The target is 5-formyltetrahydrofolate cyclo-ligase from Euzebya.

Target sequence: MDAGQQKIEQRLAAKERRAAVPGDVRARAAARIGERLDPLLGARPGPLLGYAATGDEVSVDAVLRGWLAAARPLALPRVVGPGDLQLHLVTDLDVDLVVGAYGIREPRDVLPTIDPRDVGTVLVPGVCFDRHGGRIGYGGGFYDRLLPRTGAAVRIGICLEVQLVDRVAADPHDAPVDAVVTEGDVYR

Starting minibinder: QLIDLKDMAAINKLANDVSKKLVKGESAESIIELFRERAGLSERGEVERFIKENMDPDILEAFKKL

Structure prediction before any mutation:
Amino acid sequence: MDAGQQKIEQRLAAKERRAAVPGDVRARAAARIGERLDPLLGARPGPLLGYAATGDEVSVDAVLRGWLAAARPLALPRVVGPGDLQLHLVTDLDVDLVVGAYGIREPRDVLPTIDPRDVGTVLVPGVCFDRHGGRIGYGGGFYDRLLPRTGAAVRIGICLEVQLVDRVAADPHDAPVDAVVTEGDVYR
Amino acid sequence: QLIDLKDMAAINKLANDVSKKLVKGESAESIIELFRERAGLSERGEVERFIKENMDPDILEAFKKL
């Protein structure tokens, strides 16, 4: 099986494993992930780039709210073109986001933007990860295009344990992360 | 309605549906029909370009082998 076929199969299988996790289990995992993230986020300088979880993704909303409550700058991505994300500063997750037809939350386009090079830490969603920072996204390539632009930022993948494989079948276009945090552990 | 290129969820859903067809061993024609329905594209070259511009390279490489 070639690497491209293996990557497609890993993505589909990890999506299925994630979808099988009950909502209460996912919610408890999200709380545990937040606890593991606290010391990693600590006093790290610069804005945090988060994500607005959709569907079966682990929610990081509690982490983002805590970051905002500490008066620290938070950005979220908005799609502005094919595979192209613009980063907007947000101050209130309940007011600053627009919910589209499919339930996707994005920052309002009038909010100030930031340069990805200014980001200090990125919380990175994905479908499949390994314990060495390999990552497979949803197939649209958005984070694979964004992450190289984030300069010296620390990139932290967020997922459930069931989304891990021993080794992601990565290709040259895949952007890895620096650490992966699950409800089970912090992997570096 | 045709897919909105600014809709990340729609792009990701189409990529997932293409991936499912690839794994099931469906034909290039089946995948092109999906793009006709979702993106208004009916020619193989158009579909390849759309995948190249909007989707992960692994999907493009798998489609090109059909």

All structures and binding effects here are computed; none are measured.

The first mutant puts histidine in place of the binder's Ala9, which rests on target Ile104, and arginine in place of Lys20, which grazes target Leu12. It is predicted to bind about as well as the starting design, which remains the running best. His9 keeps the Ile104 contact, and Arg20 leans on Leu12 and forms a salt bridge with target Glu16, to no net benefit.

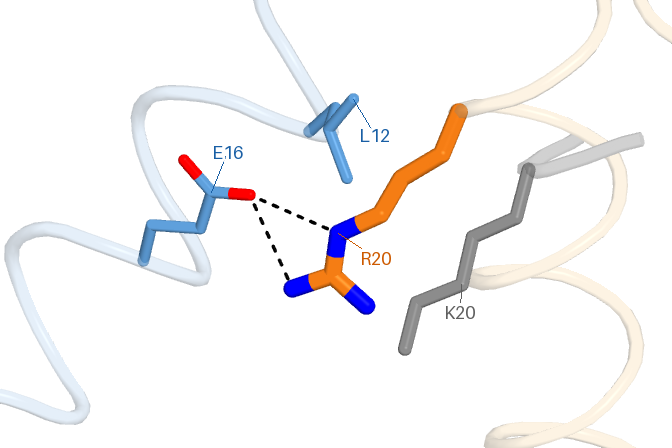
Arginine (orange) in place of binder Lys20 (gray), with target Leu12 and Glu16 (blue). Only one of the repeated predictions is pictured each time, with dashes for its possible hydrogen bonds; the text counts only contacts that most of the models share.

Glutamine goes in place of binder Glu53, which skims target Pro82 and Arg145. The substitution has a neutral influence on predicted binding and is dropped. Gln53 is just as peripheral, so the charge here probably matters little.

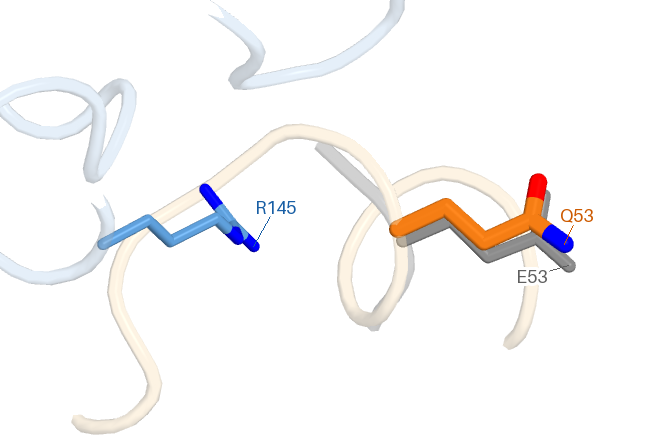
Glutamine in place of binder Glu53, with target Arg145.

If glycine is introduced in place of binder Ala9, against target Ile104, the predicted verdict is a large improvement. This becomes the running best. Gly9 only brushes target Tyr102 and Ile104, but binder Met8, Ala10 and Ile59 gain contacts with target Ile104, Tyr102 and Gly139, respectively. Removing the methyl group seems to let the binder settle closer.

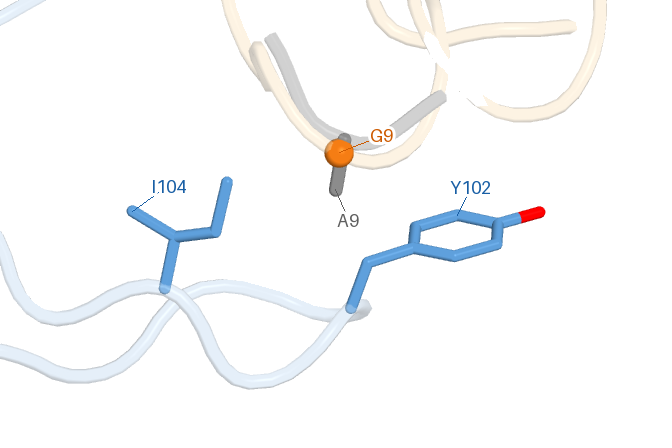
Glycine in place of binder Ala9, with target Tyr102 and Ile104.

Threonine in place of binder Ile59, which lies on target Gly139, hardly moves predicted binding and is not kept. Thr59 makes only glancing contacts. Binder Ser19 gains a hydrogen bond to target Arg11 while binder Asp58 loses its salt bridge there, changes that may offset each other.

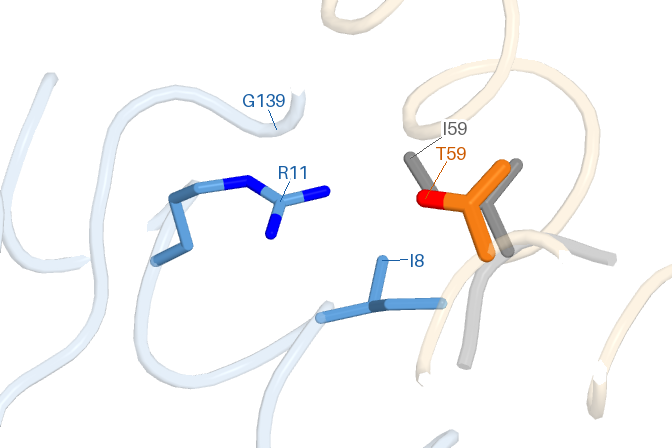
Threonine in place of binder Ile59, with target Ile8, Arg11 and Gly139.

Binder Asp58 touches target Gly4, Lys7 and Ile8 and pairs with target Arg11. With histidine in its place, the mutant is predicted to bind more loosely, so aspartate stays. His58 loses Gly4 and trades the salt bridge for a hydrogen bond, suggesting that this basic patch prefers a negative partner.

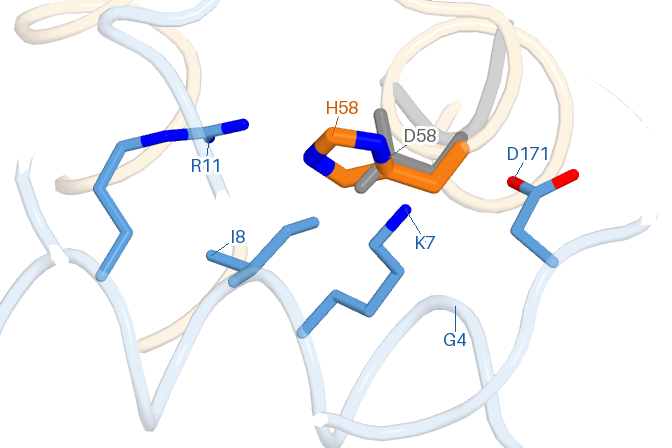
Histidine in place of binder Asp58, with target Gly4, Lys7, Ile8, Arg11 and Asp171.

Serine goes in place of binder Asn12, which sits against target Tyr138 and hydrogen-bonds to the backbone of target Gly140. This strongly disfavors predicted binding and is discarded. Ser12 loses the bond and scarcely reaches Tyr138, while binder Ile11 leaves target Phe142, and binder Ala15 and Ile59 leave target Gly139. The longer amide likely anchors this whole region.

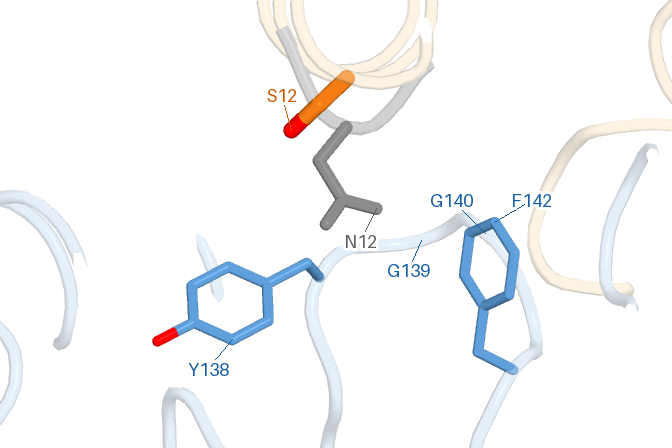
Serine in place of binder Asn12, with target Tyr138, Gly139, Gly140 and Phe142.

If valine is introduced in place of binder Ala62, which just reaches target Ile8, the computed verdict is improvement, and the running best takes it up. Val62 meets Gly4, Gln5 and Ile8 on the target's first helix, its branched side chain apparently filling space that alanine leaves empty.

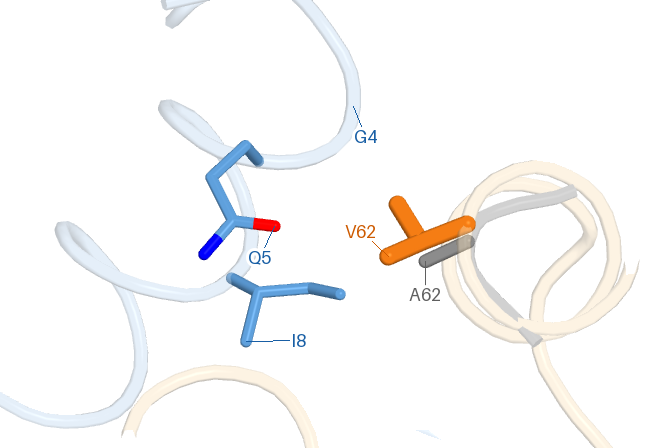
Valine in place of binder Ala62, with target Gly4, Gln5 and Ile8.

The next mutant has histidine in place of binder Ser19, which touches target Leu12, and alanine in place of binder Val62, which covers target Gly4, Gln5 and Ile8. The pair greatly impairs predicted binding and is dropped. His19 shifts to target Ile8 and Arg11, hydrogen-bonding to the latter, while Ala62 gives up the valine's packing. That reversal probably explains some of the loss; histidine may add to it but is not tested alone.

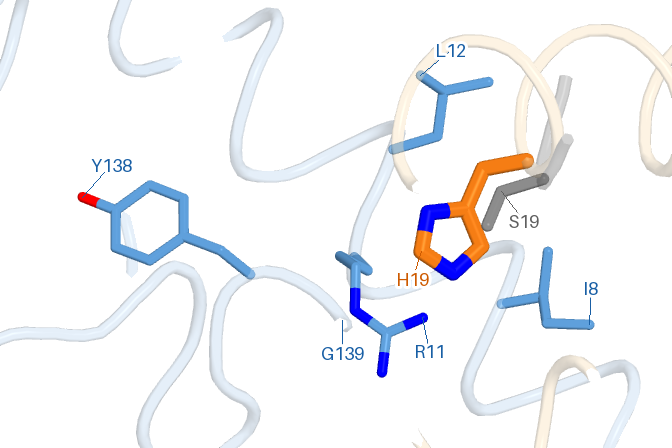
Histidine in place of binder Ser19, with target Ile8, Arg11, Leu12, Tyr138 and Gly139.

With glycine in place of Ala10, which rests on target Tyr102, the binder is predicted to hold the target more loosely. Alanine stays. Gly10 hardly reaches the ring, and although binder Asp7 now touches it, binder Met8 loses target Leu85. This methyl group seems to be useful packing, and consecutive glycines may also loosen the helix.

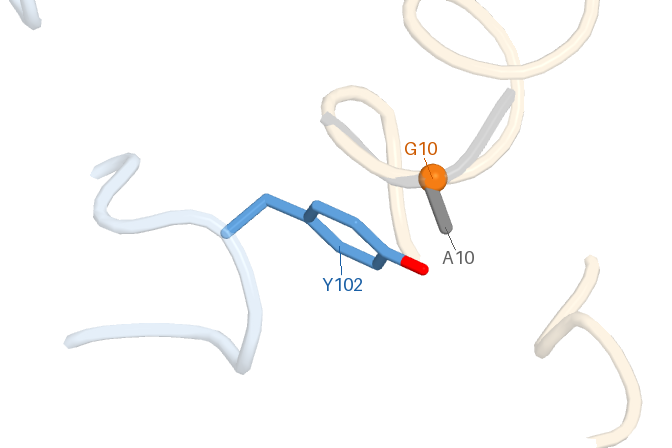
Glycine in place of binder Ala10, with target Tyr102.

Valine in place of binder Glu53, at the fringe of target Pro82, Gly83 and Arg145, has a neutral influence on modelled binding and is not kept. Val53 settles against Pro82, and its backbone hydrogen-bonds to Arg145. The contacts do not explain why this brings no gain.

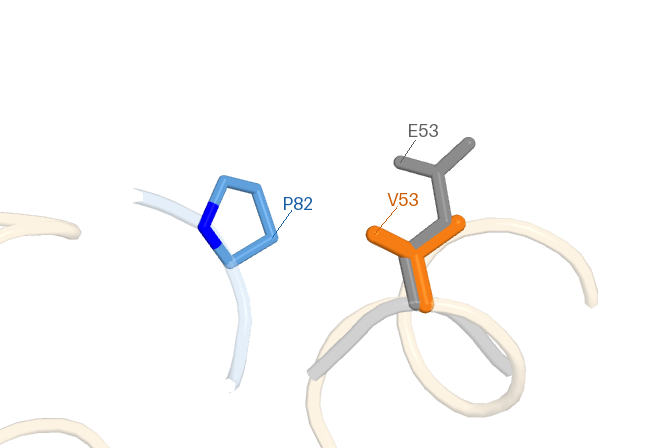
Valine in place of binder Glu53, with target Pro82.

If tyrosine is introduced in place of binder Leu5, a loop residue that grazes target Val79, the predicted verdict is impairment, so leucine remains. Tyr5 touches Val79 just as faintly, and the contacts offer no reason for the loss.

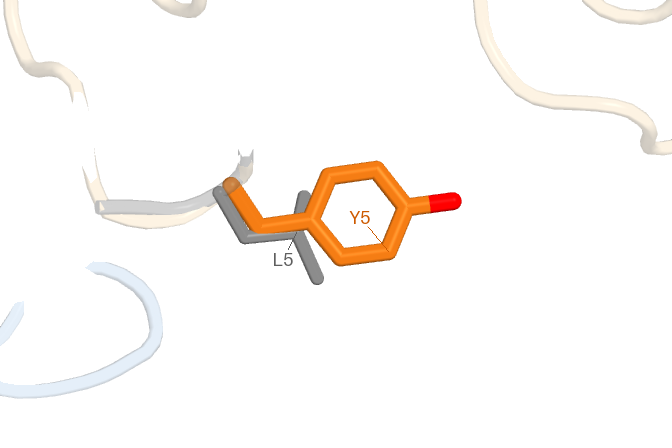
Tyrosine in place of binder Leu5, with no target residue near enough to draw.

Binder Met8 nestles among target Val79, Leu85, Ile104 and Phe142. Leucine in its place sharply impairs predicted binding and is discarded. Leu8 keeps the other contacts but misses Leu85. This hydrophobic pocket probably needs the reach and flexibility of an unbranched methionine.

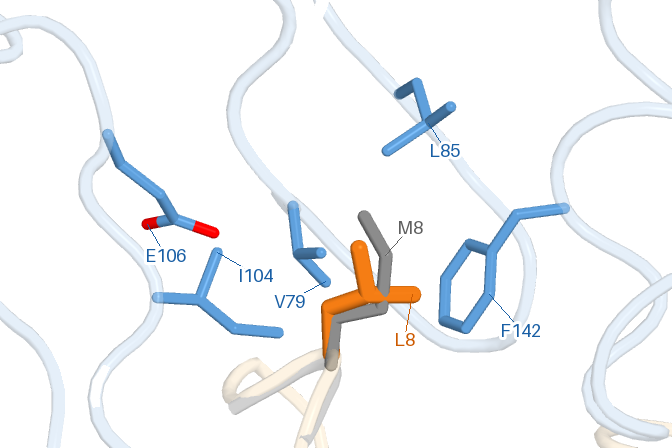
Leucine in place of binder Met8, with target Val79, Leu85, Ile104, Glu106 and Phe142.

Glutamate goes in place of binder Asn16, which hydrogen-bonds to target Lys15, and aspartate in place of binder Pro57, which lies against target His173. The mutant is predicted to bind more tightly and becomes the running best. Glu16 forms a salt bridge with Lys15, and Asp57 hydrogen-bonds to His173, despite the like charge of target Asp171 nearby. Either substitution, or both, could supply the gain.

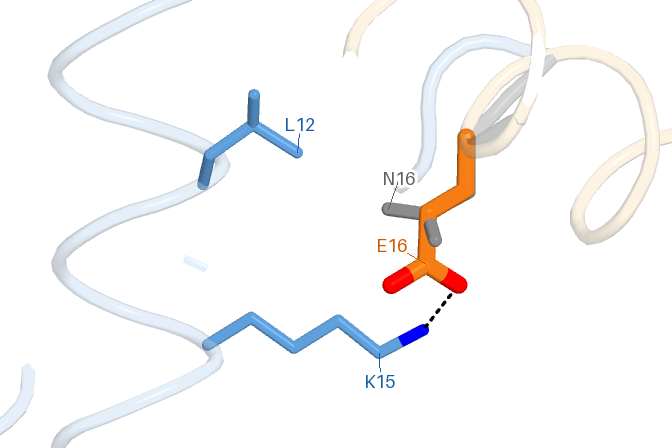
Glutamate in place of binder Asn16, with target Leu12 and Lys15.

Histidine in place of binder Asn54, which contacts target Pro82, is neutral for computed binding and is left out. His54 sits on the same proline, which seems to accept a ring about as readily as an amide.

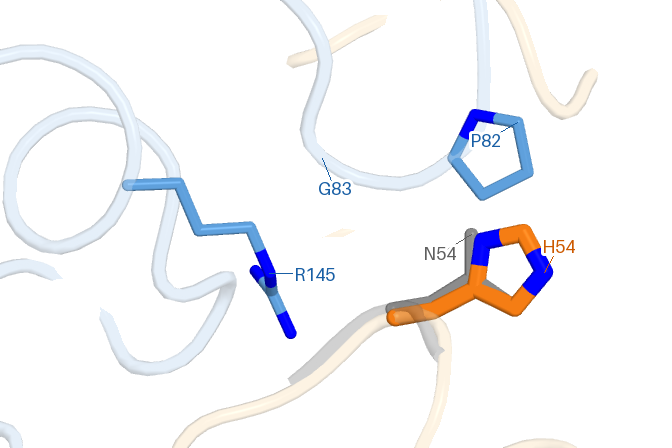
Histidine in place of binder Asn54, with target Pro82, Gly83 and Arg145.

Asp56, in a binder loop, forms a salt bridge with target Arg11 and hydrogen-bonds to the target backbone at Gly139 and Gly141, close to target Asp144. If serine takes its place, the predicted verdict is improvement, giving a new running best. Ser56 keeps the backbone pairing with Gly139 and hydrogen-bonds through its hydroxyl to Gly139 and Arg11, while the backbone of binder Met55 gains a bond to target Arg145. A small, neutral side chain likely satisfies the polar groups here without repelling Asp144.

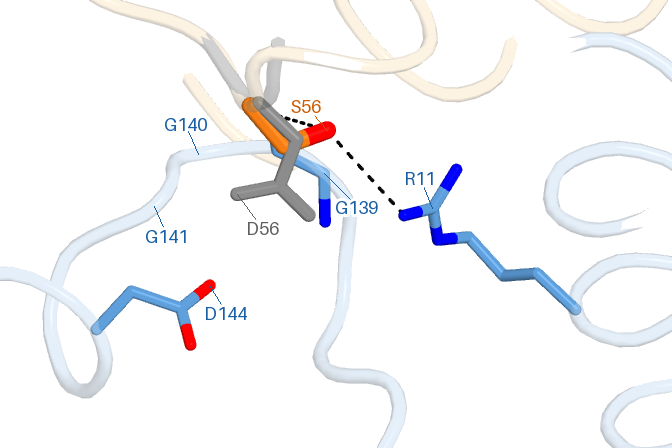
Serine in place of binder Asp56, with target Arg11, Gly139, Gly140, Gly141 and Asp144.

Glutamine in place of binder Ser56, the partner of target Arg11 and Gly139, impairs predicted binding, so serine stays. Gln56 retains the backbone pairing, touches target Gly141 and hydrogen-bonds to target Asp144, but loses the side-chain bonds to Arg11 and Gly139. Being neutral and polar is apparently not enough; serine's short reach seems to matter too.

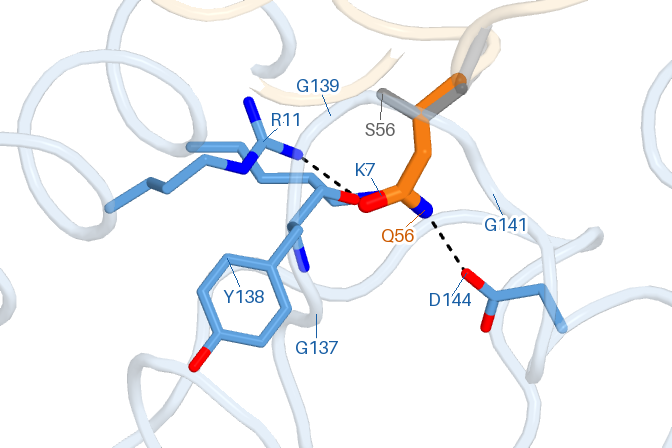
Glutamine in place of binder Ser56, with target residues including Arg11, Gly139, Gly141 and Asp144.

With phenylalanine in place of Leu22, which brushes target Gln5 and Ile8, the binder is expected to bind much like the running best, which stands. Phe22 presses on Ile8, but binder Val23 loses target Ile8 and Glu9, so the ring may merely exchange one patch of packing for another.

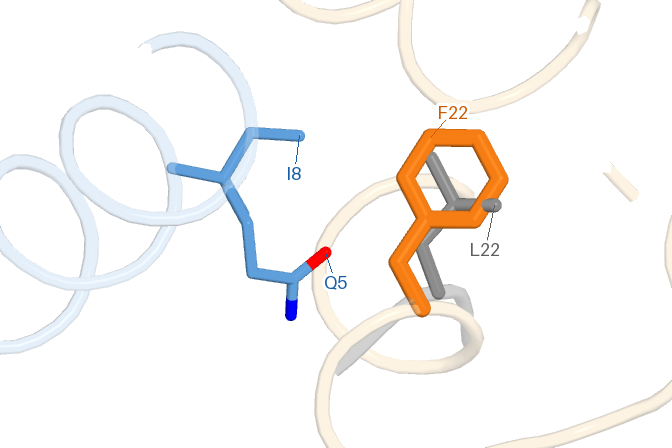
Phenylalanine in place of binder Leu22, with target Gln5 and Ile8.

Asparagine goes in place of binder Gly9, which skims target Tyr102 and Ile104, and leucine in place of binder Met55, whose backbone bonds to target Arg145. Together they disfavor predicted binding and are dropped. Asn9 touches Ile104 and hydrogen-bonds to the Tyr102 backbone. Binder Asp4 also engages Tyr102, but binder Ala10 and Lys13 leave it, binder Asp7 loses its bond to target Ala101, and Leu55 loses the Arg145 bond. Renewed bulk at position 9 may be responsible, though the two effects cannot be separated.

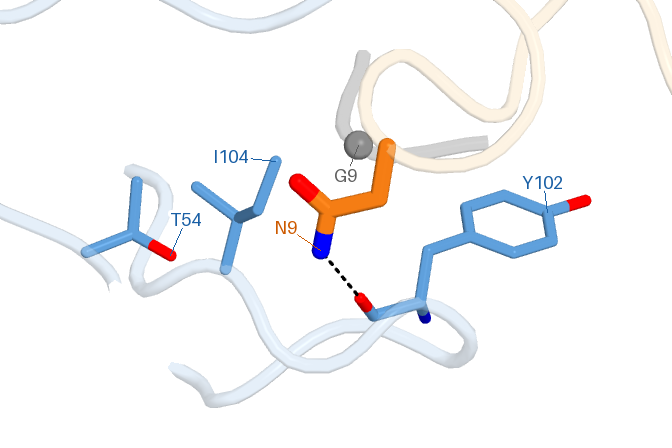
Asparagine in place of binder Gly9, with target Thr54, Tyr102 and Ile104.

The best design overall carries Gly9, Glu16, Ser56, Asp57 and Val62. It is predicted to bind far better than the start, with a confidently modelled interface.

Final sequence: QLIDLKDMGAINKLAEDVSKKLVKGESAESIIELFRERAGLSERGEVERFIKENMSDDILEVFKKL

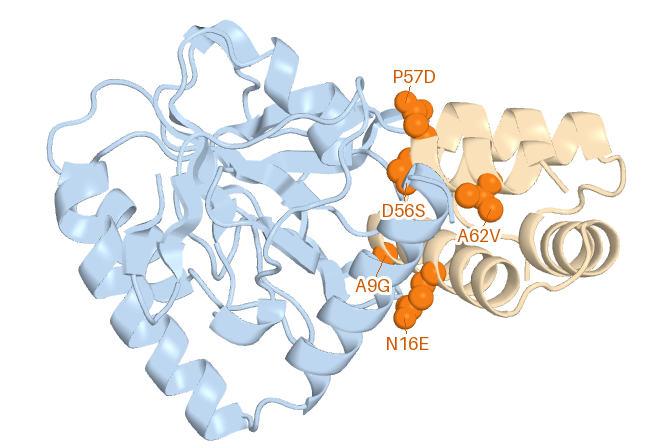
The final complex, with the target pale blue, the binder pale orange and side chains that differ from the start as orange spheres.

The predictions favor a binder whose first helix sits close to the target. On that helix, Met8 fills the target pocket of Val79, Leu85, Ile104 and Phe142, Gly9 leaves room beside target Ile104, Ala10 rests on target Tyr102, and the Asn12 amide reaches the target backbone at Gly140. Further along the binder, they favor a small hydroxyl at 56 for target Arg11 and Gly139, an acid at 58 for Arg11, and a compact hydrophobic side chain at 62 against the target's first helix. Acids at binder positions 16 and 57, facing target Lys15 and His173, are supported only as a pair.

The predictions argue against shortening binder residues 8, 10 or 12, lengthening 56, putting histidine at 58 or tyrosine at 5, and restoring a side chain at 9. The substitutions tried at 20, 22, 53, 54 and 59 make little computed difference, even where they add contacts.